Mutations at the interface of a nanobody with an Acidianus DUF5751 protein

A histidine on a β-strand of the target, a DUF5751 domain-containing protein from Acidianus, offers a binder both a ring to pack against and a backbone to hydrogen bond with. Nearby helices and loops add hydrophobic and charged side chains. The binder is a nanobody of 114 residues. All structures and binding effects described here come from computation and remain to be tested experimentally.

Target sequence: MKLLFVIINNLSNKEHLLEIISKFNGYLFPEIVHIPISAFNWSKNCYSLDKITQLLSVRFNRYPVNYVIAISNLDICENVKNTINDKIVLINEKLEDLSNVYNTIKNLS

Starting nanobody: QVQLQESGGGLVQAGGSLRLSCAASGSSISGAVVGWYRQAPGKQREFVAISYDGATAYAGSVKGRFTISRDNAKNTVYLQMNSLEPEDTAVYYCNVNSDFDNYWGQGTQVTVSA

In silico complex, binder last:
Amino acid sequence: MKLLFVIINNLSNKEHLLEIISKFNGYLFPEIVHIPISAFNWSKNCYSLDKITQLLSVRFNRYPVNYVIAISNLDICENVKNTINDKIVLINEKLEDLSNVYNTIKNLS
Amino acid sequence: QVQLQESGGGLVQAGGSLRLSCAASGSSISGAVVGWYRQAPGKQREFVAISYDGATAYAGSVKGRFTISRDNAKNTVYLQMNSLEPEDTAVYYCNVNSDFDNYWGQGTQVTVSA
């Protein structure tokens, strides 16, 4: 199993997140991607879940990975903790407890 | 366009130390995800260390022995490698990822003899 980790915007709990990523070292695709908030210049109050997912799907559909694990600090319009759509796993840092992120990723296999 | 140049590799005896440098040009590494990866002969490239906005993380096999750091003023990423073991022998690659752009250096060889 290969995982691509994607960091969206500037995460508030960076050290905890990087430690979680390090626990999946045997599964890491050798790249960790950062996407700045400017990549989402079509939003004014909140960011649509469907549009975030579409951007990730288009950008990473050719990556040889089983899952794209995107961890986002964006203010997502839909109040969801995480979603799974095909190979895109979106984790909402604003709502999801990072102590649960490891288990969420582990249960994908 | 960012260009990366690794240096500081070489031959060292087990238990020894090396410091790798990765000088970036063309753009600032401030705010970027920077990291070190390595590839031993016949193996896949593997994660060694990352640094993002003051936070760091390490592969379990190097934790406590290796330290990633950066000097934003010199636009340079470092990897301090202590207590080197023969299993650390690999080509070490610097990686910088910012704004969807992914940059790799050409690599520097580290060889640890028993």

Residues are numbered sequentially along each chain, not by an antibody scheme. In the starting model, the nanobody's CDR3 lies along the strand carrying target His34. Its CDR2 covers target Lys14 and Leu18 on a helix, and its framework meets the loop around target Pro30. All mutations are in the nanobody. Each variant is made from and compared with the template, the best design up to that point.

The first variant combines alanine 57 to aspartate, asparagine 97 to serine, phenylalanine 100 to tyrosine and asparagine 102 to serine, and predicted affinity falls. In the template, these positions respectively touch target Leu18, Val33 and His34, the patch around Ile35, and Glu31. The variant has no reliable placement on the target. A charge beside target Leu18 could be costly, but the four effects cannot be separated.

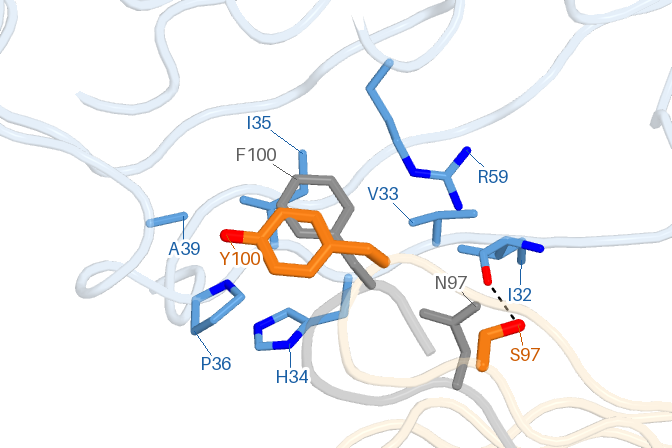
Phenylalanine 100 to tyrosine and asparagine 97 to serine near target His34 and Ile35, with old side chains gray, new ones orange and target residues blue. Here and below, any dashes link polar atoms that lie close in one sampled model; the text counts only contacts that most of the models share.

With asparagine 97 to aspartate and phenylalanine 100 to tyrosine, the nanobody is predicted to bind more weakly. Its Asn97 hydrogen bonds to the backbone of target His34, while its Phe100 rests against target Ile35, Ala39 and Arg59. Aspartate lacks the amide's hydrogen bond donor, and tyrosine brings a hydroxyl to a partly hydrophobic patch. Either might matter, though the resulting complex is too uncertain to show which.

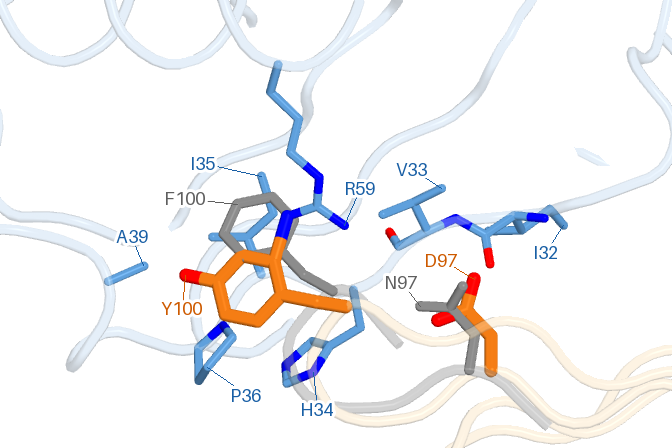
Phenylalanine 100 to tyrosine and asparagine 97 to aspartate, with target Ile32 through Pro36, Ala39 and Arg59.

Asparagine 97 to isoleucine alone is predicted to impair binding. No dependable binding geometry emerges. Isoleucine might seem suited to neighbouring target Val33, but its branched side chain cannot hydrogen bond, which suggests that polar contact with the strand matters more here than added hydrophobic surface.

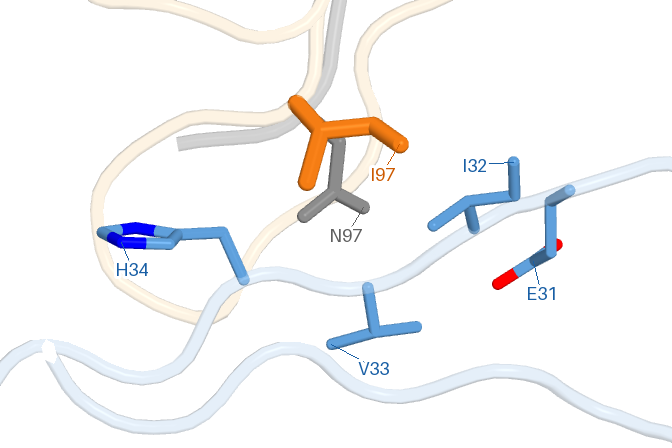
Asparagine 97 to isoleucine beside target Glu31, Ile32, Val33 and His34.

Aspartate 53 to tyrosine, in CDR2, leaves predicted affinity essentially unchanged. The aspartate forms a salt bridge with target Lys14, whereas the tyrosine simply lies against that lysine. A second salt bridge, from nanobody Lys63 to target Glu19, also disappears. These charge pairs may contribute little, or the ring may compensate for them. The template keeps its aspartate.

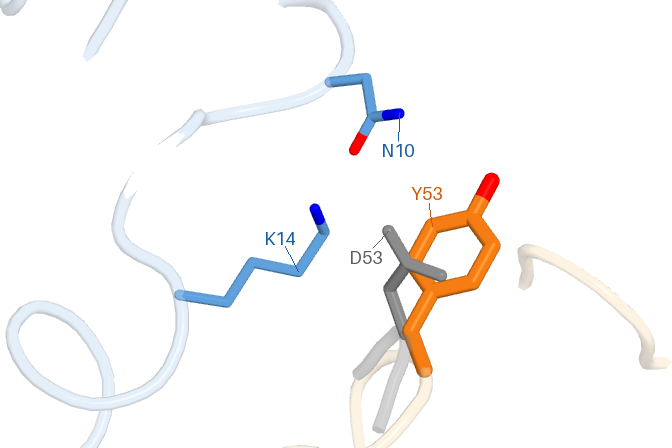
Aspartate 53 to tyrosine with target Asn10 and Lys14.

When isoleucine 50 to leucine, tyrosine 52 to lysine, alanine 55 to tryptophan and serine 98 to threonine are introduced together, the modelled interface deteriorates. The template's Tyr52 contacts target Ile7, Lys14 and His34 and hydrogen bonds to the backbone of Asn9, and its Ala55 sits against the helix. Lysine puts a positive charge near target Lys14, and tryptophan may crowd the helix. Both are plausible liabilities, but the variant yields no credible complex in which to check them.

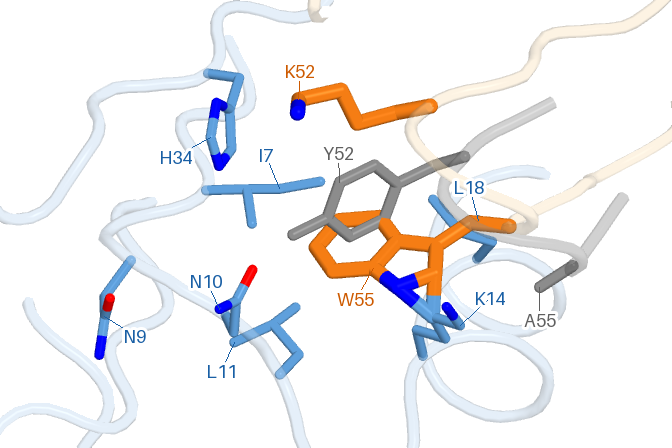
Alanine 55 to tryptophan and tyrosine 52 to lysine among target residues including Ile7, Lys14, Leu18 and His34.

Phenylalanine 100 to isoleucine is expected to reduce affinity. The phenylalanine packs against target Ile35, Ala39 and Arg59, and its main chain pairs with that of target His34. With isoleucine, the nanobody's position becomes uncertain. Hydrophobicity alone is evidently insufficient in this template, perhaps because the ring's shape helps hold CDR3 against the strand.

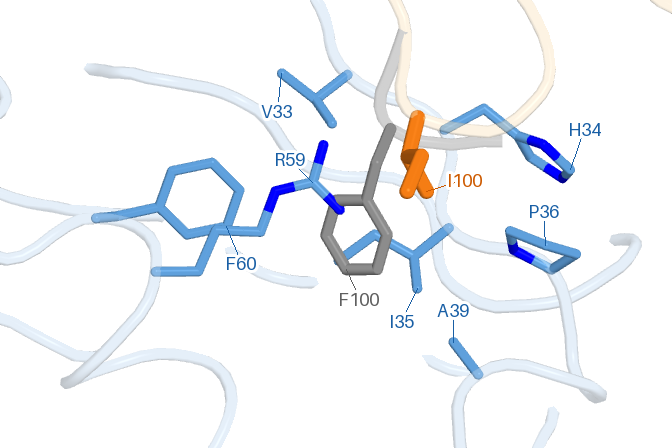
Phenylalanine 100 to isoleucine near target His34, Ile35, Ala39, Arg59 and Phe60.

Pairing aspartate 53 to phenylalanine with tyrosine 58 to aspartate has no appreciable effect on predicted binding. The new ring exchanges the salt bridge for packing against target Asn10 and Lys14, while position 58 only grazes target Ser22 before and after. Elsewhere, nanobody Phe100 reaches target Leu55, and the salt bridge to target Glu19 is again lost. Position 53 thus appears to tolerate an aromatic residue without benefiting from it. Neither mutation is retained.

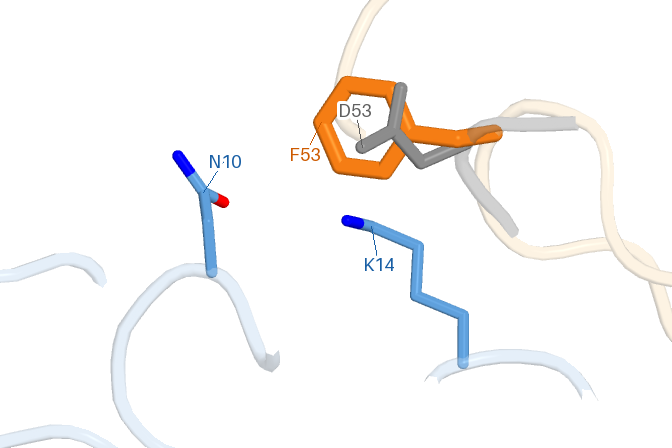
Aspartate 53 to phenylalanine beside target Asn10 and Lys14.

Isoleucine 50 to valine is predicted to improve binding. Both side chains pack against target Leu18 and Ile32, and nanobody Asn97 now gains a hydrogen bond to target Glu31. One interpretation is that removing a single carbon lets the nanobody settle more closely while preserving the hydrophobic contact. This variant becomes the template.

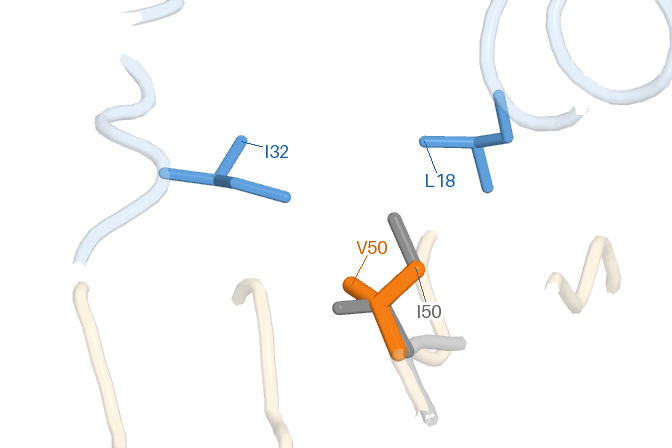
Isoleucine 50 to valine with target Leu18 and Ile32.

After serine 98 to aspartate, predicted affinity stays about the same. The serine has no persistent partner on the target, and the aspartate merely brushes target His34. The added charge seems to find little to interact with, and serine is kept.

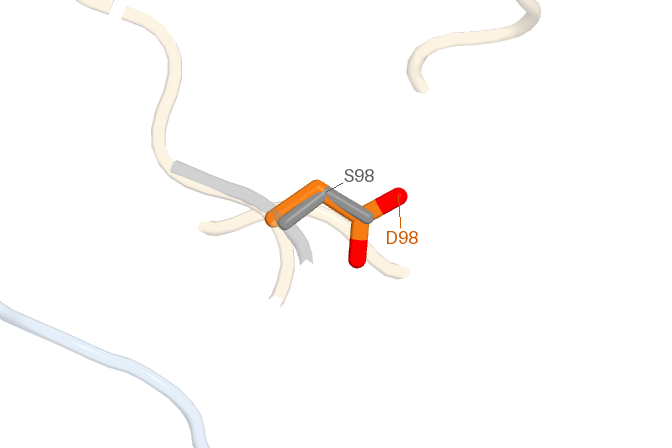
Serine 98 to aspartate, with no target residue near enough to be drawn.

A variant carrying alanine 55 to tryptophan, asparagine 97 to phenylalanine, aspartate 99 to serine and asparagine 102 to arginine is predicted to bind much more weakly. It finds no well-defined orientation. Phenylalanine cannot reproduce the hydrogen bonds from nanobody Asn97 to target Glu31 and His34, and tryptophan again occupies a small residue's place against target Lys14 and Glu15. Arginine could in principle pair with target Glu31, but any such benefit is hidden in the combined result.

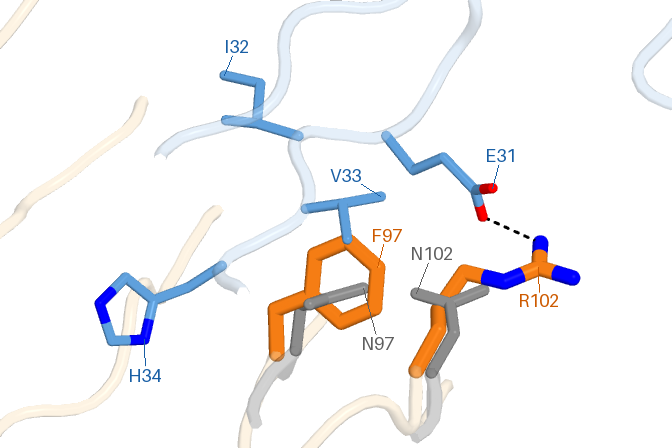
Asparagine 97 to phenylalanine and asparagine 102 to arginine along target Glu31 through His34.

With valine 33 to phenylalanine and aspartate 53 to glutamate, the modelled interface deteriorates sharply. Nanobody Val33, in CDR1, packs against target Ile32, and the variant gives no trustworthy structure for comparison. Glutamate preserves the charge facing target Lys14, and position 53 has already accepted larger residues. Crowding by the ring at position 33 is therefore the likelier cause, although it is not tested alone.

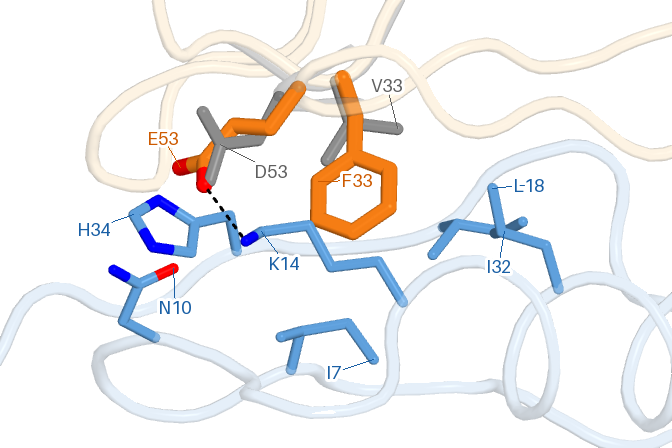
Valine 33 to phenylalanine and aspartate 53 to glutamate near target Lys14, Ile32 and His34.

Asparagine 97 to serine, now on its own, is expected to reduce affinity greatly. The asparagine links target Glu31 with the backbone of His34 and touches Val33. Serine is polar but shorter, and may be unable to span these partners in this template. The predicted complex is too poorly defined to confirm that.

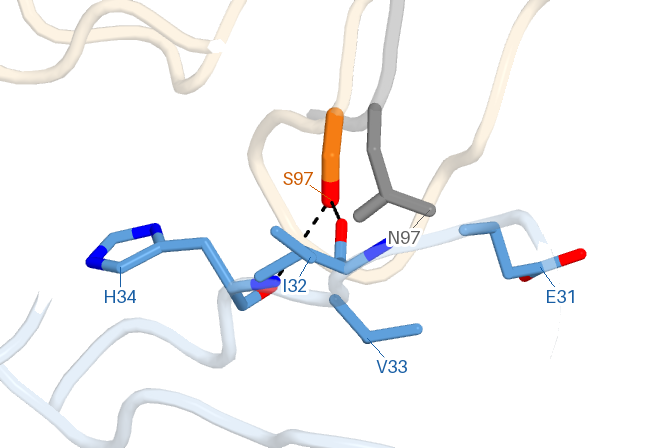
Asparagine 97 to serine with target Glu31, Ile32, Val33 and His34.

Predicted affinity rises with glycine 31 to serine and tyrosine 58 to phenylalanine. Position 31 loses its marginal contact with target His34, and position 58 remains at the fringe of target Ser22, so the contacts do not explain the gain. Serine might restrain CDR1 more than glycine does, but neither mutation can be credited individually. Both enter the template.

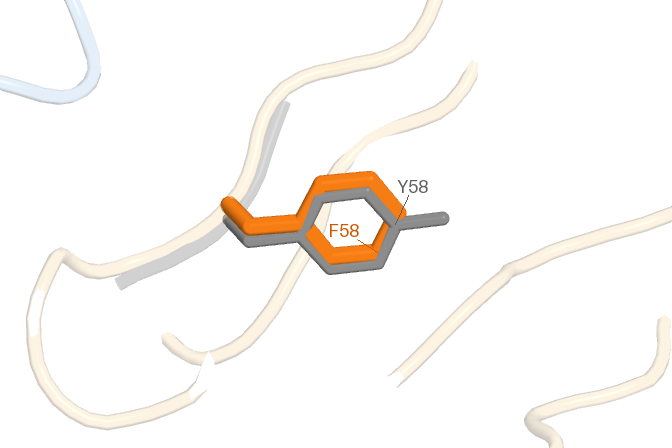
Tyrosine 58 to phenylalanine, with no target residue within drawing distance.

Repeating asparagine 97 to serine in this template is predicted to impair binding. This time the complex is interpretable. Serine hydrogen bonds to the backbone of target Ile32 and His34, but gives up the asparagine's bond to target Glu31 and its packing against Ile32 and Val33. Those losses may account for the decline, and asparagine stays.

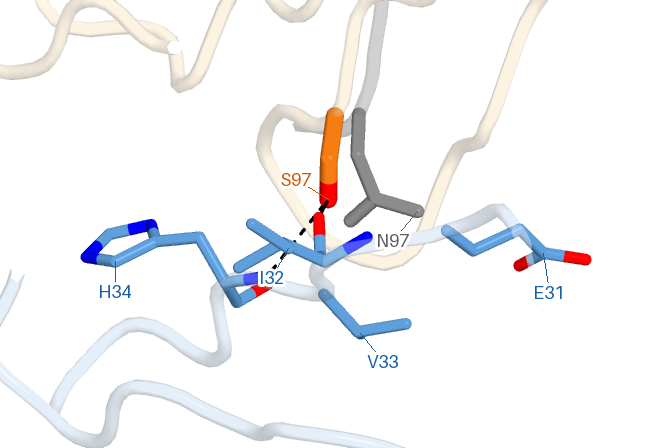
Asparagine 97 to serine alongside the target segment from Glu31 to His34.

Combining valine 33 to leucine, threonine 56 to histidine, asparagine 97 to serine and aspartate 99 to alanine is expected to enhance affinity greatly. Leucine keeps the valine's contacts with target Ile32 and His34, and position 56 stays peripheral to target Leu18. Nanobody Ser97 now hydrogen bonds to target Glu31, packs against Val33 and pairs with His34 backbone to backbone. Where the aspartate only skimmed target His34 and Pro36, nanobody Ala99 packs against target Ile35 and bonds through its backbone to Arg59.

The changes extend beyond the mutated sites. Nanobody Phe100 leaves target Ile35 and Ala39, framework Phe47 gains contact with target Ile32, and framework Tyr37 moves its hydrogen bond from the backbone of target Glu31 to that of Ile32. CDR3 appears to have repositioned along the strand, which could explain why serine is accommodated here but unfavourable alone. No single mutation can be assigned the gain, and all four are carried forward.

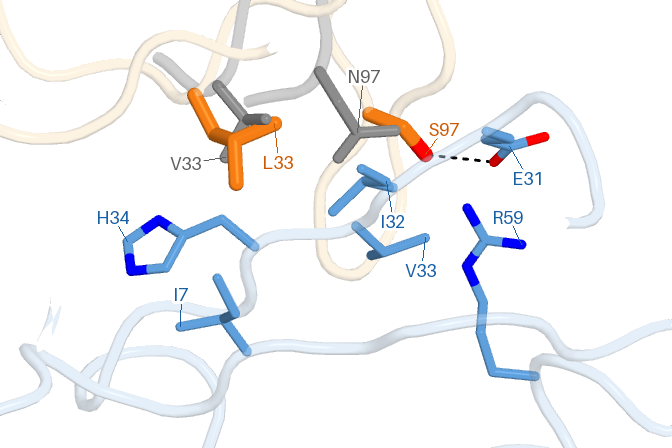
Asparagine 97 to serine and valine 33 to leucine with target Ile7, Glu31 through His34, and Arg59.

With asparagine 102 to serine, the nanobody is predicted to bind more tightly. The asparagine hydrogen bonds to target Glu31, whereas the serine also engages target Arg59 and Tyr63. Framework Trp104 gains packing against target Glu31. A compact hydroxyl, able both to donate and to accept hydrogen bonds, seems to fit this polar cluster better than the longer amide. The template takes on the serine.

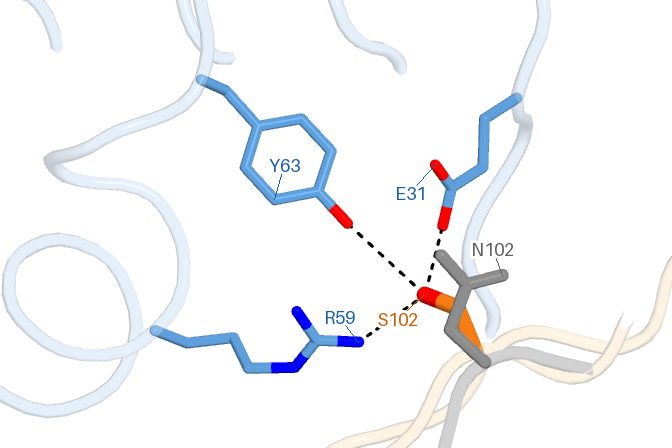
Asparagine 102 to serine among target Glu31, Arg59 and Tyr63.

Leucine 33 to arginine causes a large fall in predicted affinity. The leucine lies against target Ile32 and His34, and the variant has no convincing bound arrangement. A long, charged side chain is probably difficult to bury on this largely nonpolar surface. Leucine is retained.

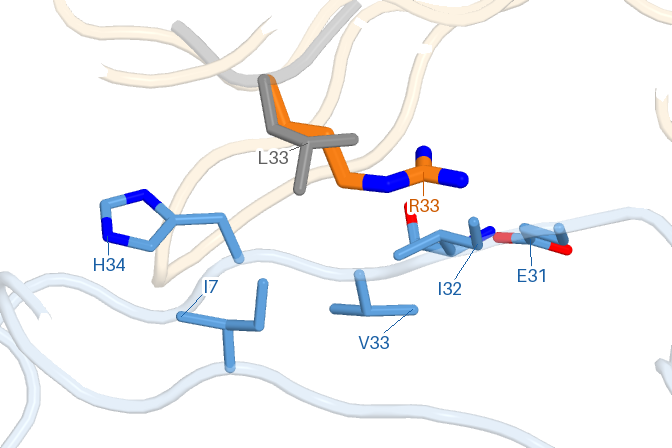
Leucine 33 to arginine, overlaid on the template's pose, near target Ile7, Ile32 and His34.

The best design overall is the template carrying Ser31, Leu33, Val50, His56, Phe58, Ser97, Ala99 and Ser102. Its interface is modelled with confidence, and it is predicted to bind much more tightly than the starting nanobody.

Final nanobody: QVQLQESGGGLVQAGGSLRLSCAASGSSISSALVGWYRQAPGKQREFVAVSYDGAHAFAGSVKGRFTISRDNAKNTVYLQMNSLEPEDTAVYYCNVSSAFDSYWGQGTQVTVSA

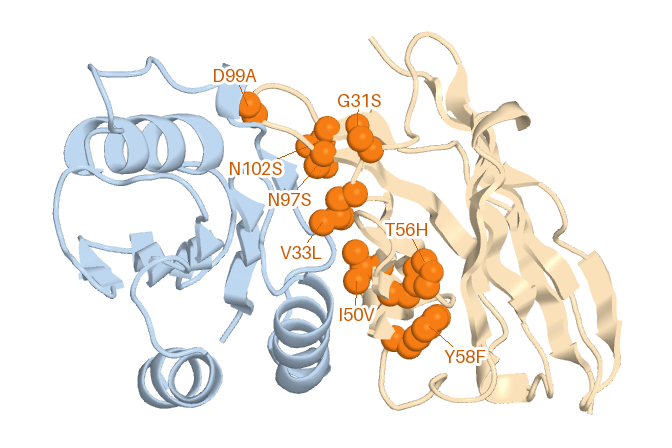
The final complex, with the target pale blue, the nanobody pale orange and side chains that differ from the start as orange spheres.

Against this target, the predictions favor hydrophobic coverage of target Ile32 and Leu18 together with hydrogen bonding along the His34 strand. Moderately sized aliphatic residues suit the hydrophobic surface, with leucine at nanobody position 33 and valine at 50, supported by framework Tyr37 and Phe47. Nanobody Tyr52 and the small Ala55 remain against the Lys14 region, although neither is varied alone. In CDR3, the favored arrangement has small residues at 97 to 99 following the strand, and serine at 102 joining target Glu31, Arg59 and Tyr63. Position 97 appears to need a polar side chain, with serine favored only in the company of other mutations. Positions 53 and 98 tolerate the substitutions tried, and the salt bridge to target Lys14 seems replaceable. The predictions argue against arginine at 33, hydrophobic or acidic residues at 97, isoleucine for Phe100 in the starting arrangement and, less certainly, large rings at 33 or 55.